# Designing a minibinder against an HNH endonuclease domain protein

The target is an HNH endonuclease 5 domain-containing protein from a marine sediment metagenome.

Target sequence: MKCQKCNGDFEEKDIDESHDIPKWCGGTDLDGRHYLCKKCHGVYEWVIIKIIWEAHTNIVKQLLRGKIKRFSIKYFGEVDDPQTITET

Starting binder, 92 residues: NFKKAMNELDNAKVKYGPDSKKFRKAARKARRLIMKKAREAKALAGSEAIYEKLYLKEMIKVNKRALKVIPESDKPLIKKMIRIFEERLKKL

Folding the sequences together gives this model.
């Protein structure tokens, strides 16, 4: 079988079936698949781990910044957005 | 913490290879820490719908930025991921 990244030839047992979006990060069986040798599969996961961490770091920062801004507006009387801050 | 786990993952990749058991073990640890961070993000968002929209937008942004600095051989898979996330975002 051929690795779809390095184009090397591998025995079937040495090729991984990889989801285009890993299930642990929101992938589904309908998103498609690719076939990678174990080395290329590890590198792909390494890249995805870094991307997803950065994405969640940014999400948390955005949400915290938004909470601080809405708290400040509520406390000091400025209203830029008529929607109320919801607590969770 | 994640910096320590990422250093362990990077070291395992260099020393033992990305196809090694030690790399896979380090990757599982990193994934668990990411899932913990995802739970924090969901709690701060206050709803699954708000979190999902932010997740899709941010994943598209970070993946597009990654295209500027990754090798050409990695780009097709990342571009495919971007397309999938963009399609999901359109449905929201």
């Amino acid at each position: 079988m051929k690795c779809q990244k390095c184009n090397g030839d591998f025995e079937e047992k040495d090729i991984d079936e990889s989801h285009d979006i890993p299930k642990w990060c929101g992938g589904t069986d309908l998103d498609g698949r690719h076939y990678l040798c174990k080395k290329c599969h590890g590198v792909y996961e390494w890249v995805i781990i870094k991307i997803i961490w950065e994405a969640h770091t940014n999400i948390v920062k955005q949400l915290l910044r938004g909470k601080i801004k809405r708290f400040s507006i509520k406390y000091f009387g400025e209203v830029d957005d008529p929607q109320t801050i919801t607590e969770t | 913490n994640f910096k320590k786990a990422m250093n362990e993952l990077d070291n395992a990749k260099v020393k033992y290879g990305p196809d090694s058991k030690k790399f896979r073990k380090a990757a599982r640890k990193a994934r668990r820490l990411i899932m913990k961070k995802a739970r924090e993000a969901k709690a701060l968002a206050g709803s699954e719908a708000i979190y999902e929209k932010l997740y899709l937008k941010e994943m598209i942004k970070v993946n597009k930025r990654a295209l500027k600095v990754i090798p050409e051989s990695d780009k097709p898979l990342i571009k495919k991921m971007i397309r999938i996330f963009e399609e999901r975002l359109k449905k929201l």

The binder's four helices meet a largely helical site. Target residues Trp46, Ile49, Ile51, Trp53, Ile59 and Leu63 form a hydrophobic stretch, while Lys5, Asp20, Ile21 and Asp31 lie in loops facing binder helix 4.

All structures and binding outcomes here are computed predictions, not measurements. Each design is compared with the incumbent, the best so far. Replacements are always in the binder, and three-letter names denote target residues unless marked as the binder's.

## Design 1

Problem: What follows from leucine 9 to valine, alanine 27 to proline and leucine 77 to methionine? Leucine 9 rests on Trp46 and Ile49, alanine 27 grazes Glu45 and Ile49, and leucine 77 meets His34, Leu36 and Tyr44.

Solution: Predicted affinity falls. Methionine adds Lys5 and proline meets Ile49, but valine loses Ile49, and binder Asp10 loses its salt bridge to Lys50. Shorter reach and a proline-strained helix may both contribute.

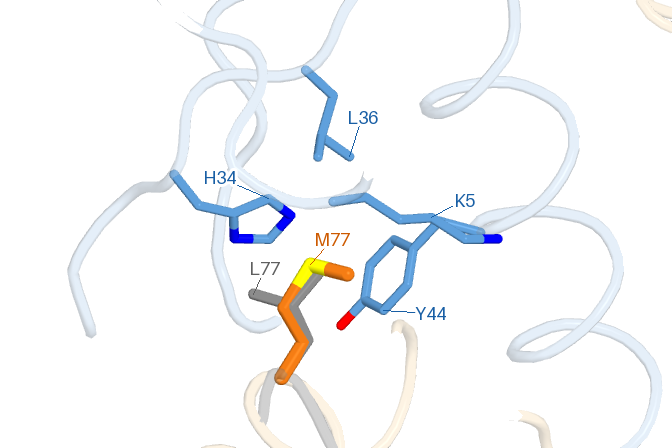
Leucine 77 (gray) to methionine (orange), with target Lys5, His34, Leu36 and Tyr44 (blue). These views use one predicted model apiece and draw its polar contacts as dashes; some don't hold up in repeat predictions, and the text doesn't count them.

## Design 2

Problem: Glutamate 58 hydrogen-bonds to Asn58 and Gln62, and methionine 81 lies against Ile21 and Ile48. How do glutamate 58 to leucine and methionine 81 to tryptophan fare?

Solution: The modelled interaction gets stronger, making this the incumbent. Leucine forfeits both hydrogen bonds. Tryptophan adds contacts with Pro22 and Cys25 and hydrogen-bonds to Tyr44 and the Asp20 backbone, so its broad ring probably fills this pocket better.

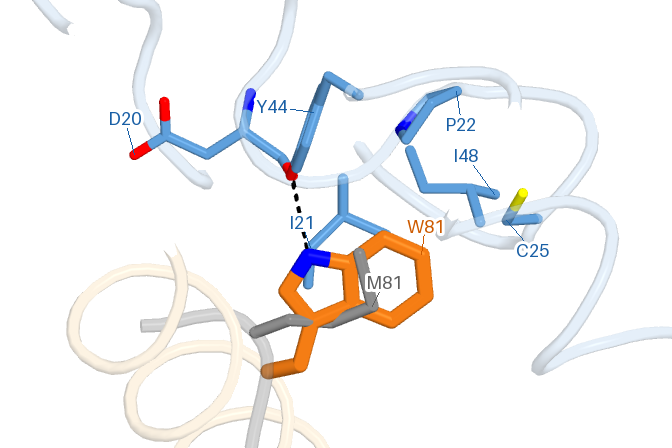
Methionine 81 to tryptophan, with target Asp20, Ile21, Pro22, Cys25, Tyr44 and Ile48.

## Design 3

Problem: What about leucine 9 to arginine, tyrosine 51 to phenylalanine and leucine 58 to proline? The originals touch Trp46 and Ile49, His56, and Asn58 and Ile59, respectively.

Solution: Predicted affinity falls sharply. No reliable bound arrangement emerges, so there are no contacts to interpret. Proline within helix 3 and a charge against hydrophobic surface are plausible causes.

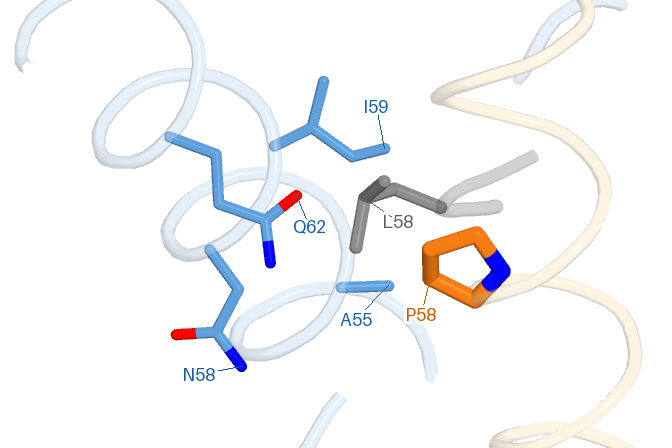
Leucine 58 to proline, with target Ala55, Asn58, Ile59 and Gln62.

## Design 4

Problem: Lysine 13 touches Trp46, lysine 37 touches His56 and Val60, and aspartate 74 pairs with Lys5. What comes of lysine 13 to leucine, lysine 37 to arginine and aspartate 74 to alanine?

Solution: The modelled interaction gets much weaker. Leucine and arginine keep the old partners, but alanine releases Lys5, and binder Arg31 loses its salt bridge to Glu45. Lost charge pairing may explain part of the drop.

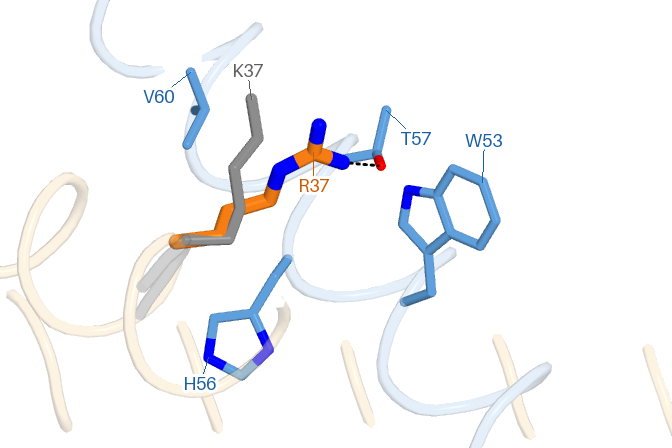
Lysine 37 to arginine, with target Trp53, His56, Thr57 and Val60.

## Design 5

Problem: How do alanine 5 to valine, lysine 13 to tyrosine and lysine 80 to tyrosine perform? Alanine 5 has no lasting contact, lysine 13 touches Trp46, and lysine 80 bonds to Asp20 and the Asp31 backbone.

Solution: They are expected to reduce affinity greatly. The tyrosines add contacts with Val43 and Ile21, but the salt bridges to Asp20 and Glu45 disappear. The acidic loop probably prefers a positive partner at position 80.

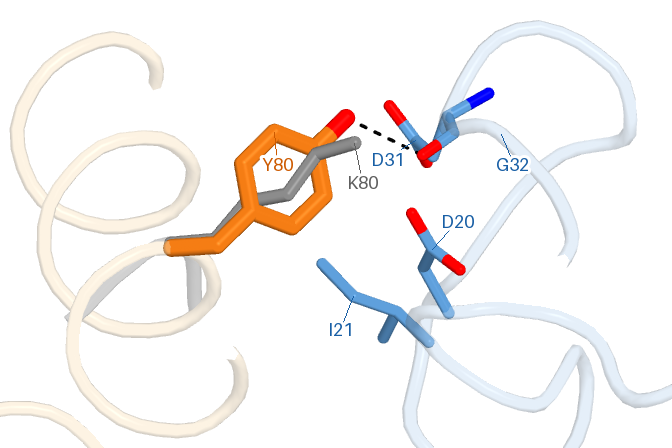
Lysine 80 to tyrosine, with target Asp20, Ile21, Asp31 and Gly32.

## Design 6

Problem: Arginine 31 meets Trp24, Ile49 and Glu45; valine 62 meets Ile51, Glu54 and Ala55; arginine 88 bonds to Gly26 and Asp31. What do arginine 31 to leucine, valine 62 to phenylalanine and arginine 88 to glutamine do?

Solution: Predicted affinity falls steeply. Leucine keeps only Trp24, phenylalanine trades Ile51 for Asn58, and glutamine hardly reaches Gly26. Two salt bridges go, and the ring may be too bulky for its position.

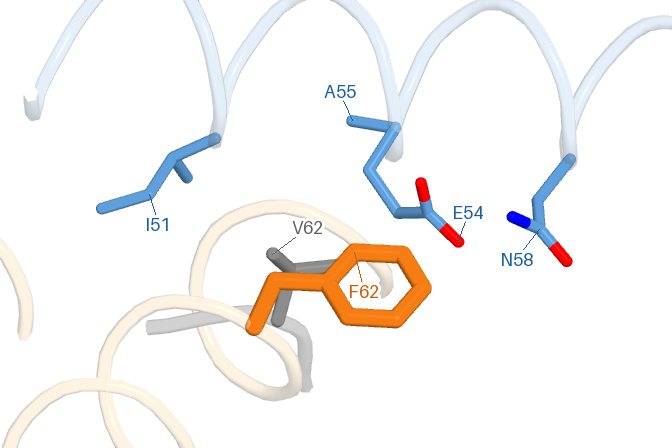
Valine 62 to phenylalanine, with target Ile51, Glu54, Ala55 and Asn58.

## Design 7

Problem: What follows from methionine 6 to proline, serine 73 to aspartate and isoleucine 84 to valine? Methionine touches Ile49, serine brushes Lys5, and isoleucine contacts Ile21 and Asp31.

Solution: Predicted affinity rises, and this becomes the incumbent. Proline settles on Trp53, joined by binder Ala5 and Ala30. Aspartate pairs with Lys5, while valine keeps only Ile21. The gains around Trp53 and Lys5 seem to outweigh losses that include binder Arg31's bridge to Glu45.

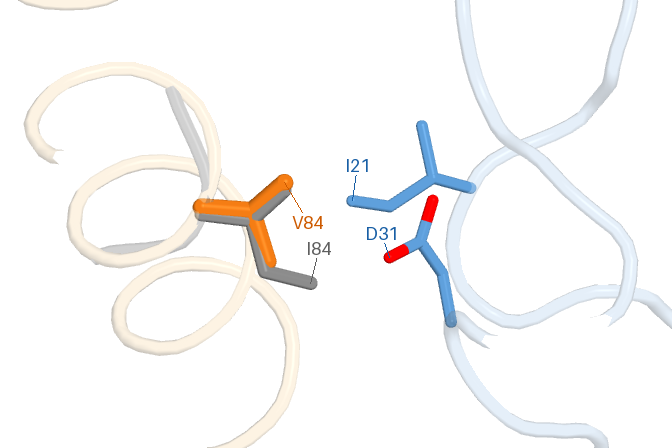
Isoleucine 84 to valine, with target Ile21 and Asp31.

## Design 8

Problem: Lysine 3 has no stable target contact, leucine 58 touches Asn58 and Ile59, and asparagine 63 touches Ile51. How do lysine 3 to arginine, leucine 58 to glutamate and asparagine 63 to leucine fare?

Solution: The set is predicted to be beneficial and is carried forward. Arginine stays off the target, glutamate restores the hydrogen bonds to Asn58 and Gln62, and leucine offers Ile51 a nonpolar neighbour. Either of the last two could explain the gain.

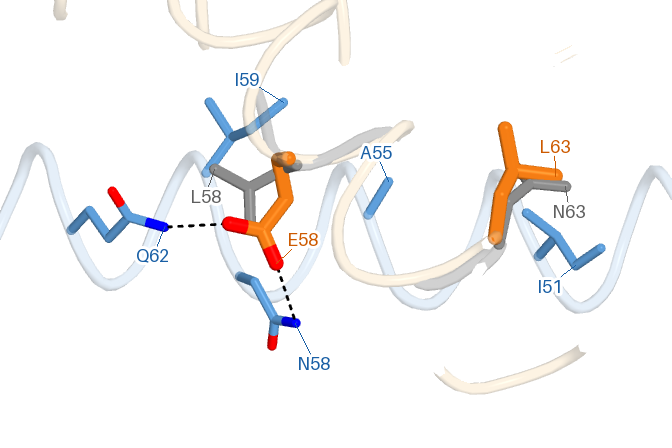
Leucine 58 to glutamate and asparagine 63 to leucine, with target Ile51, Ala55, Asn58, Ile59 and Gln62.

## Design 9

Problem: What about leucine 44 to serine and leucine 77 to tyrosine? The first lies against Leu63 and Leu64, the second against Asp20, His34 and Tyr44.

Solution: The modelled interaction gets weaker. Tyrosine keeps the same partners, while serine exchanges both leucines for a hydrogen bond to Lys67, probably poor compensation for uncovering hydrophobic surface.

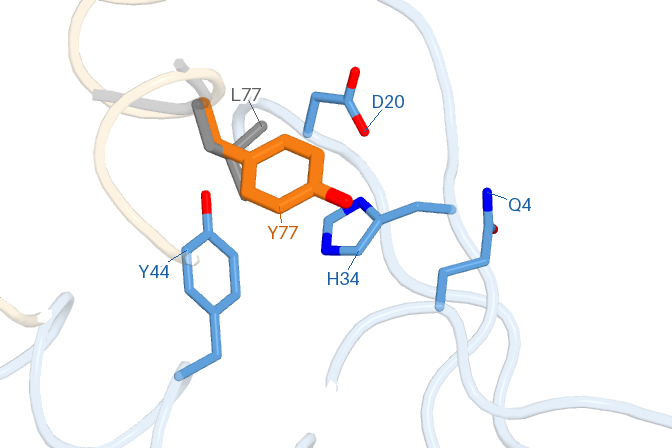
Leucine 77 to tyrosine, with target Gln4, Asp20, His34 and Tyr44.

## Design 10

Problem: Leucine 54 touches Leu63, valine 84 touches Ile21, and tyrosine 55 contacts His56 and Ile59 while hydrogen-bonding to the Cys25 backbone. What comes of leucine 54 to isoleucine, tyrosine 55 to alanine and valine 84 to isoleucine?

Solution: A large fall in affinity is predicted. Both isoleucines gain a contact, but alanine only skims Ile59. Losing the tyrosine's ring and hydroxyl is the likeliest cause.

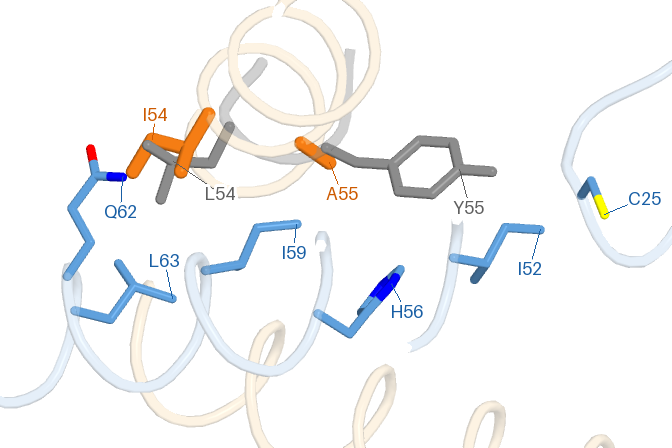
Leucine 54 to isoleucine and tyrosine 55 to alanine, with target Cys25, Ile52, His56, Ile59, Gln62 and Leu63.

## Design 11

Problem: How do aspartate 10 to histidine, valine 62 to isoleucine and leucine 77 to tyrosine perform? Aspartate bonds to Trp46 and Lys50, valine meets Ile51, Glu54 and Ala55, and leucine meets Asp20, His34 and Tyr44.

Solution: They are predicted to be deleterious. Isoleucine and tyrosine retain their partners, but histidine loses both bonds, and several contacts with Trp53 vanish. Helix 1 may be less well anchored.

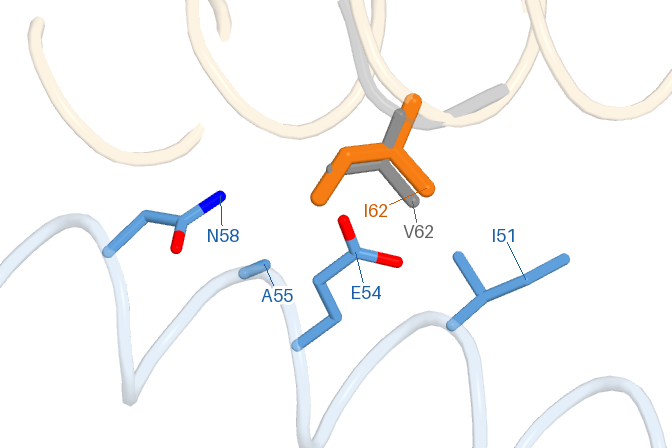
Valine 62 to isoleucine, with target Ile51, Glu54, Ala55 and Asn58.

## Design 12

Problem: What do aspartate 10 to serine, alanine 30 to valine and leucine 77 to tyrosine do? Aspartate bonds to Trp46 and Lys50, alanine touches Ile49 and Trp53, and leucine sits by Asp20, His34 and Tyr44.

Solution: Predicted affinity drops. Valine and tyrosine keep their neighbours. Serine still bonds to Trp46 but loses Lys50, and binder Asp73 loses its bridge to Lys5. Charge may matter, though tyrosine 77, shared with designs 9 and 11, is also suspect.

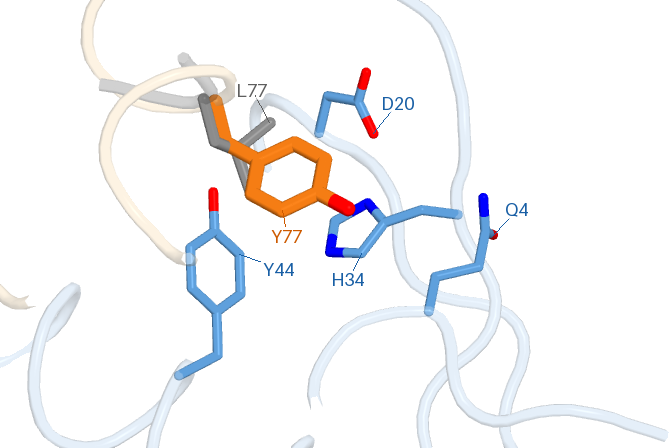
Leucine 77 to tyrosine, with target Gln4, Asp20, His34 and Tyr44.

## Design 13

Problem: Arginine 31 rests on Trp24 and Ile49, tyrosine 51 bonds to His56, and leucine 77 meets Asp20, His34 and Tyr44. What follows from arginine 31 to glycine, tyrosine 51 to histidine and leucine 77 to alanine?

Solution: The modelled interaction weakens greatly. All three positions lose most or all of their contacts, and glycine may also destabilize helix 2.

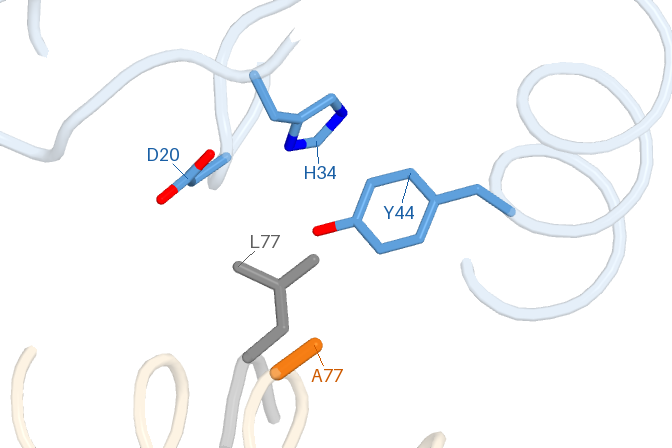
Leucine 77 to alanine, with target Asp20, His34 and Tyr44.

## Design 14

Problem: What about methionine 35 to glutamate and tyrosine 51 to alanine? Methionine grazes Trp24, and tyrosine lies against His56 and hydrogen-bonds to it.

Solution: The pair is predicted to be neutral, so the incumbent stays. Neither new residue holds a target contact. Tyrosine 51 thus appears dispensable, which points to the other replacements in designs 3 and 13.

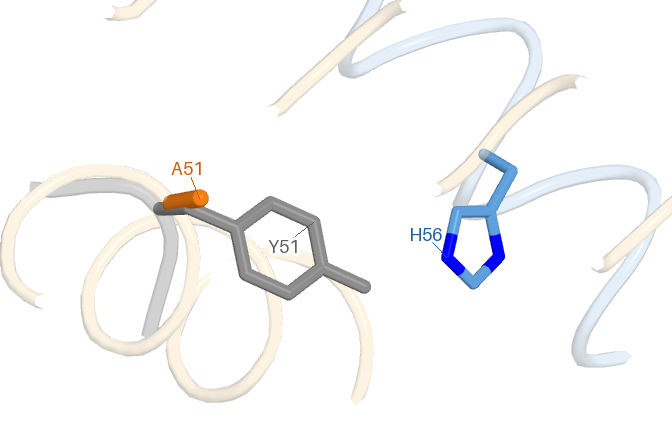
Tyrosine 51 to alanine, with target His56.

## Design 15

Problem: How do leucine 54 to histidine, valine 62 to isoleucine and aspartate 74 to serine fare? The originals meet Leu63; Ile51, Glu54 and Ala55; and Lys5, respectively.

Solution: Predicted affinity is about level, and the incumbent remains. Histidine adds Ile59 and a hydrogen bond to Gln62, isoleucine keeps its partners, and serine hydrogen-bonds to Lys5. A polar group may suffice at 74 with binder Asp73 alongside.

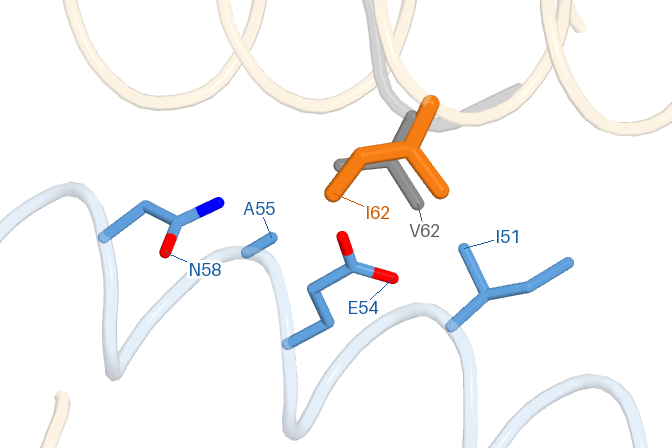
Valine 62 to isoleucine, with target Ile51, Glu54, Ala55 and Asn58.

## Design 16

Problem: Valine 62 touches Ile51, Glu54 and Ala55, aspartate 73 pairs with Lys5, and arginine 88 bonds to the Gly26 backbone. What comes of valine 62 to lysine, aspartate 73 to glutamate and arginine 88 to glutamine?

Solution: The modelled interaction hardly changes, and nothing is carried forward. Lysine and glutamine preserve the old contacts, while glutamate nearly leaves Lys5. This suggests that design 6 suffered mainly at position 31 or 62.

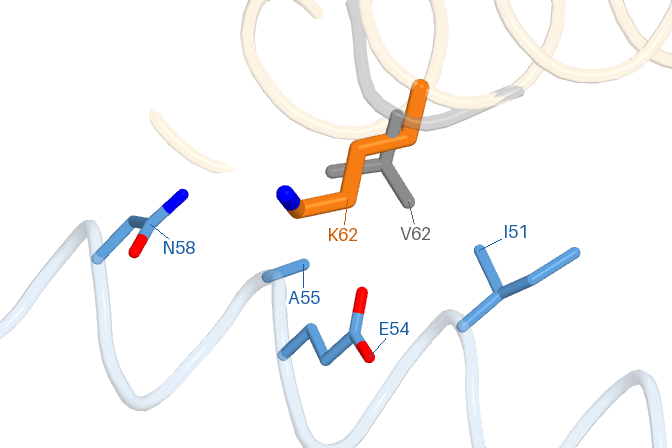
Valine 62 to lysine, with target Ile51, Glu54, Ala55 and Asn58.

## The best design

Design 8 is best overall, with a confidently modelled interface and much higher predicted affinity than the start. The binder now carries Arg3, Pro6, Leu63, Asp73, Trp81 and Val84.

Final sequence: NFRKAPNELDNAKVKYGPDSKKFRKAARKARRLIMKKAREAKALAGSEAIYEKLYLKEMIKVLKRALKVIPEDDKPLIKKWIRVFEERLKKL

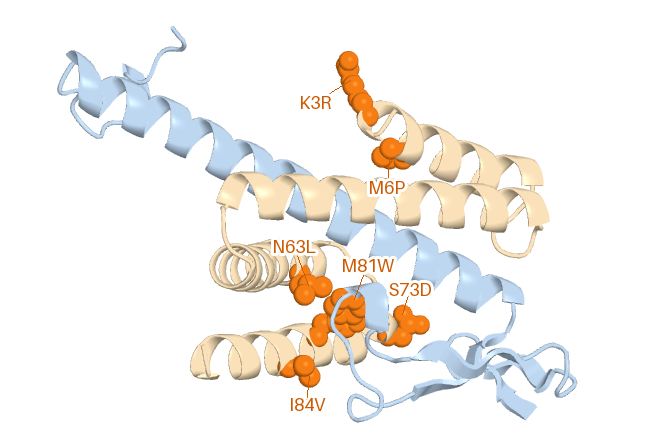
The final complex, with the target pale blue, the binder pale orange and side chains that differ from the start as orange spheres.

## What this target wants

Replacements were always tested in groups, so preferences at single positions are inferences. The predictions favor tryptophan at binder position 81, in the pocket by Ile21 and Tyr44, and tyrosine at 55, reaching from Ile59 to the Cys25 backbone. They favor leucine at 9, 44, 63 and 77, arginine at 31 against Trp24 and Ile49, and close nonpolar cover of Trp53, including proline at 6.

Among polar positions, they favor aspartate at 10 for Trp46 and Lys50, glutamate at 58 for Asn58 and Gln62, lysine at 80 for Asp20, and acidic or hydrogen-bonding groups at 73 and 74 for Lys5. Positions 35, 51, 54 and 88 look tolerant, and 62 accepts isoleucine or lysine.

The predictions argue against proline at 27 or 58, aromatic rings at 62, 77 or 80, and trimming the side chains that cover the target's hydrophobic surface.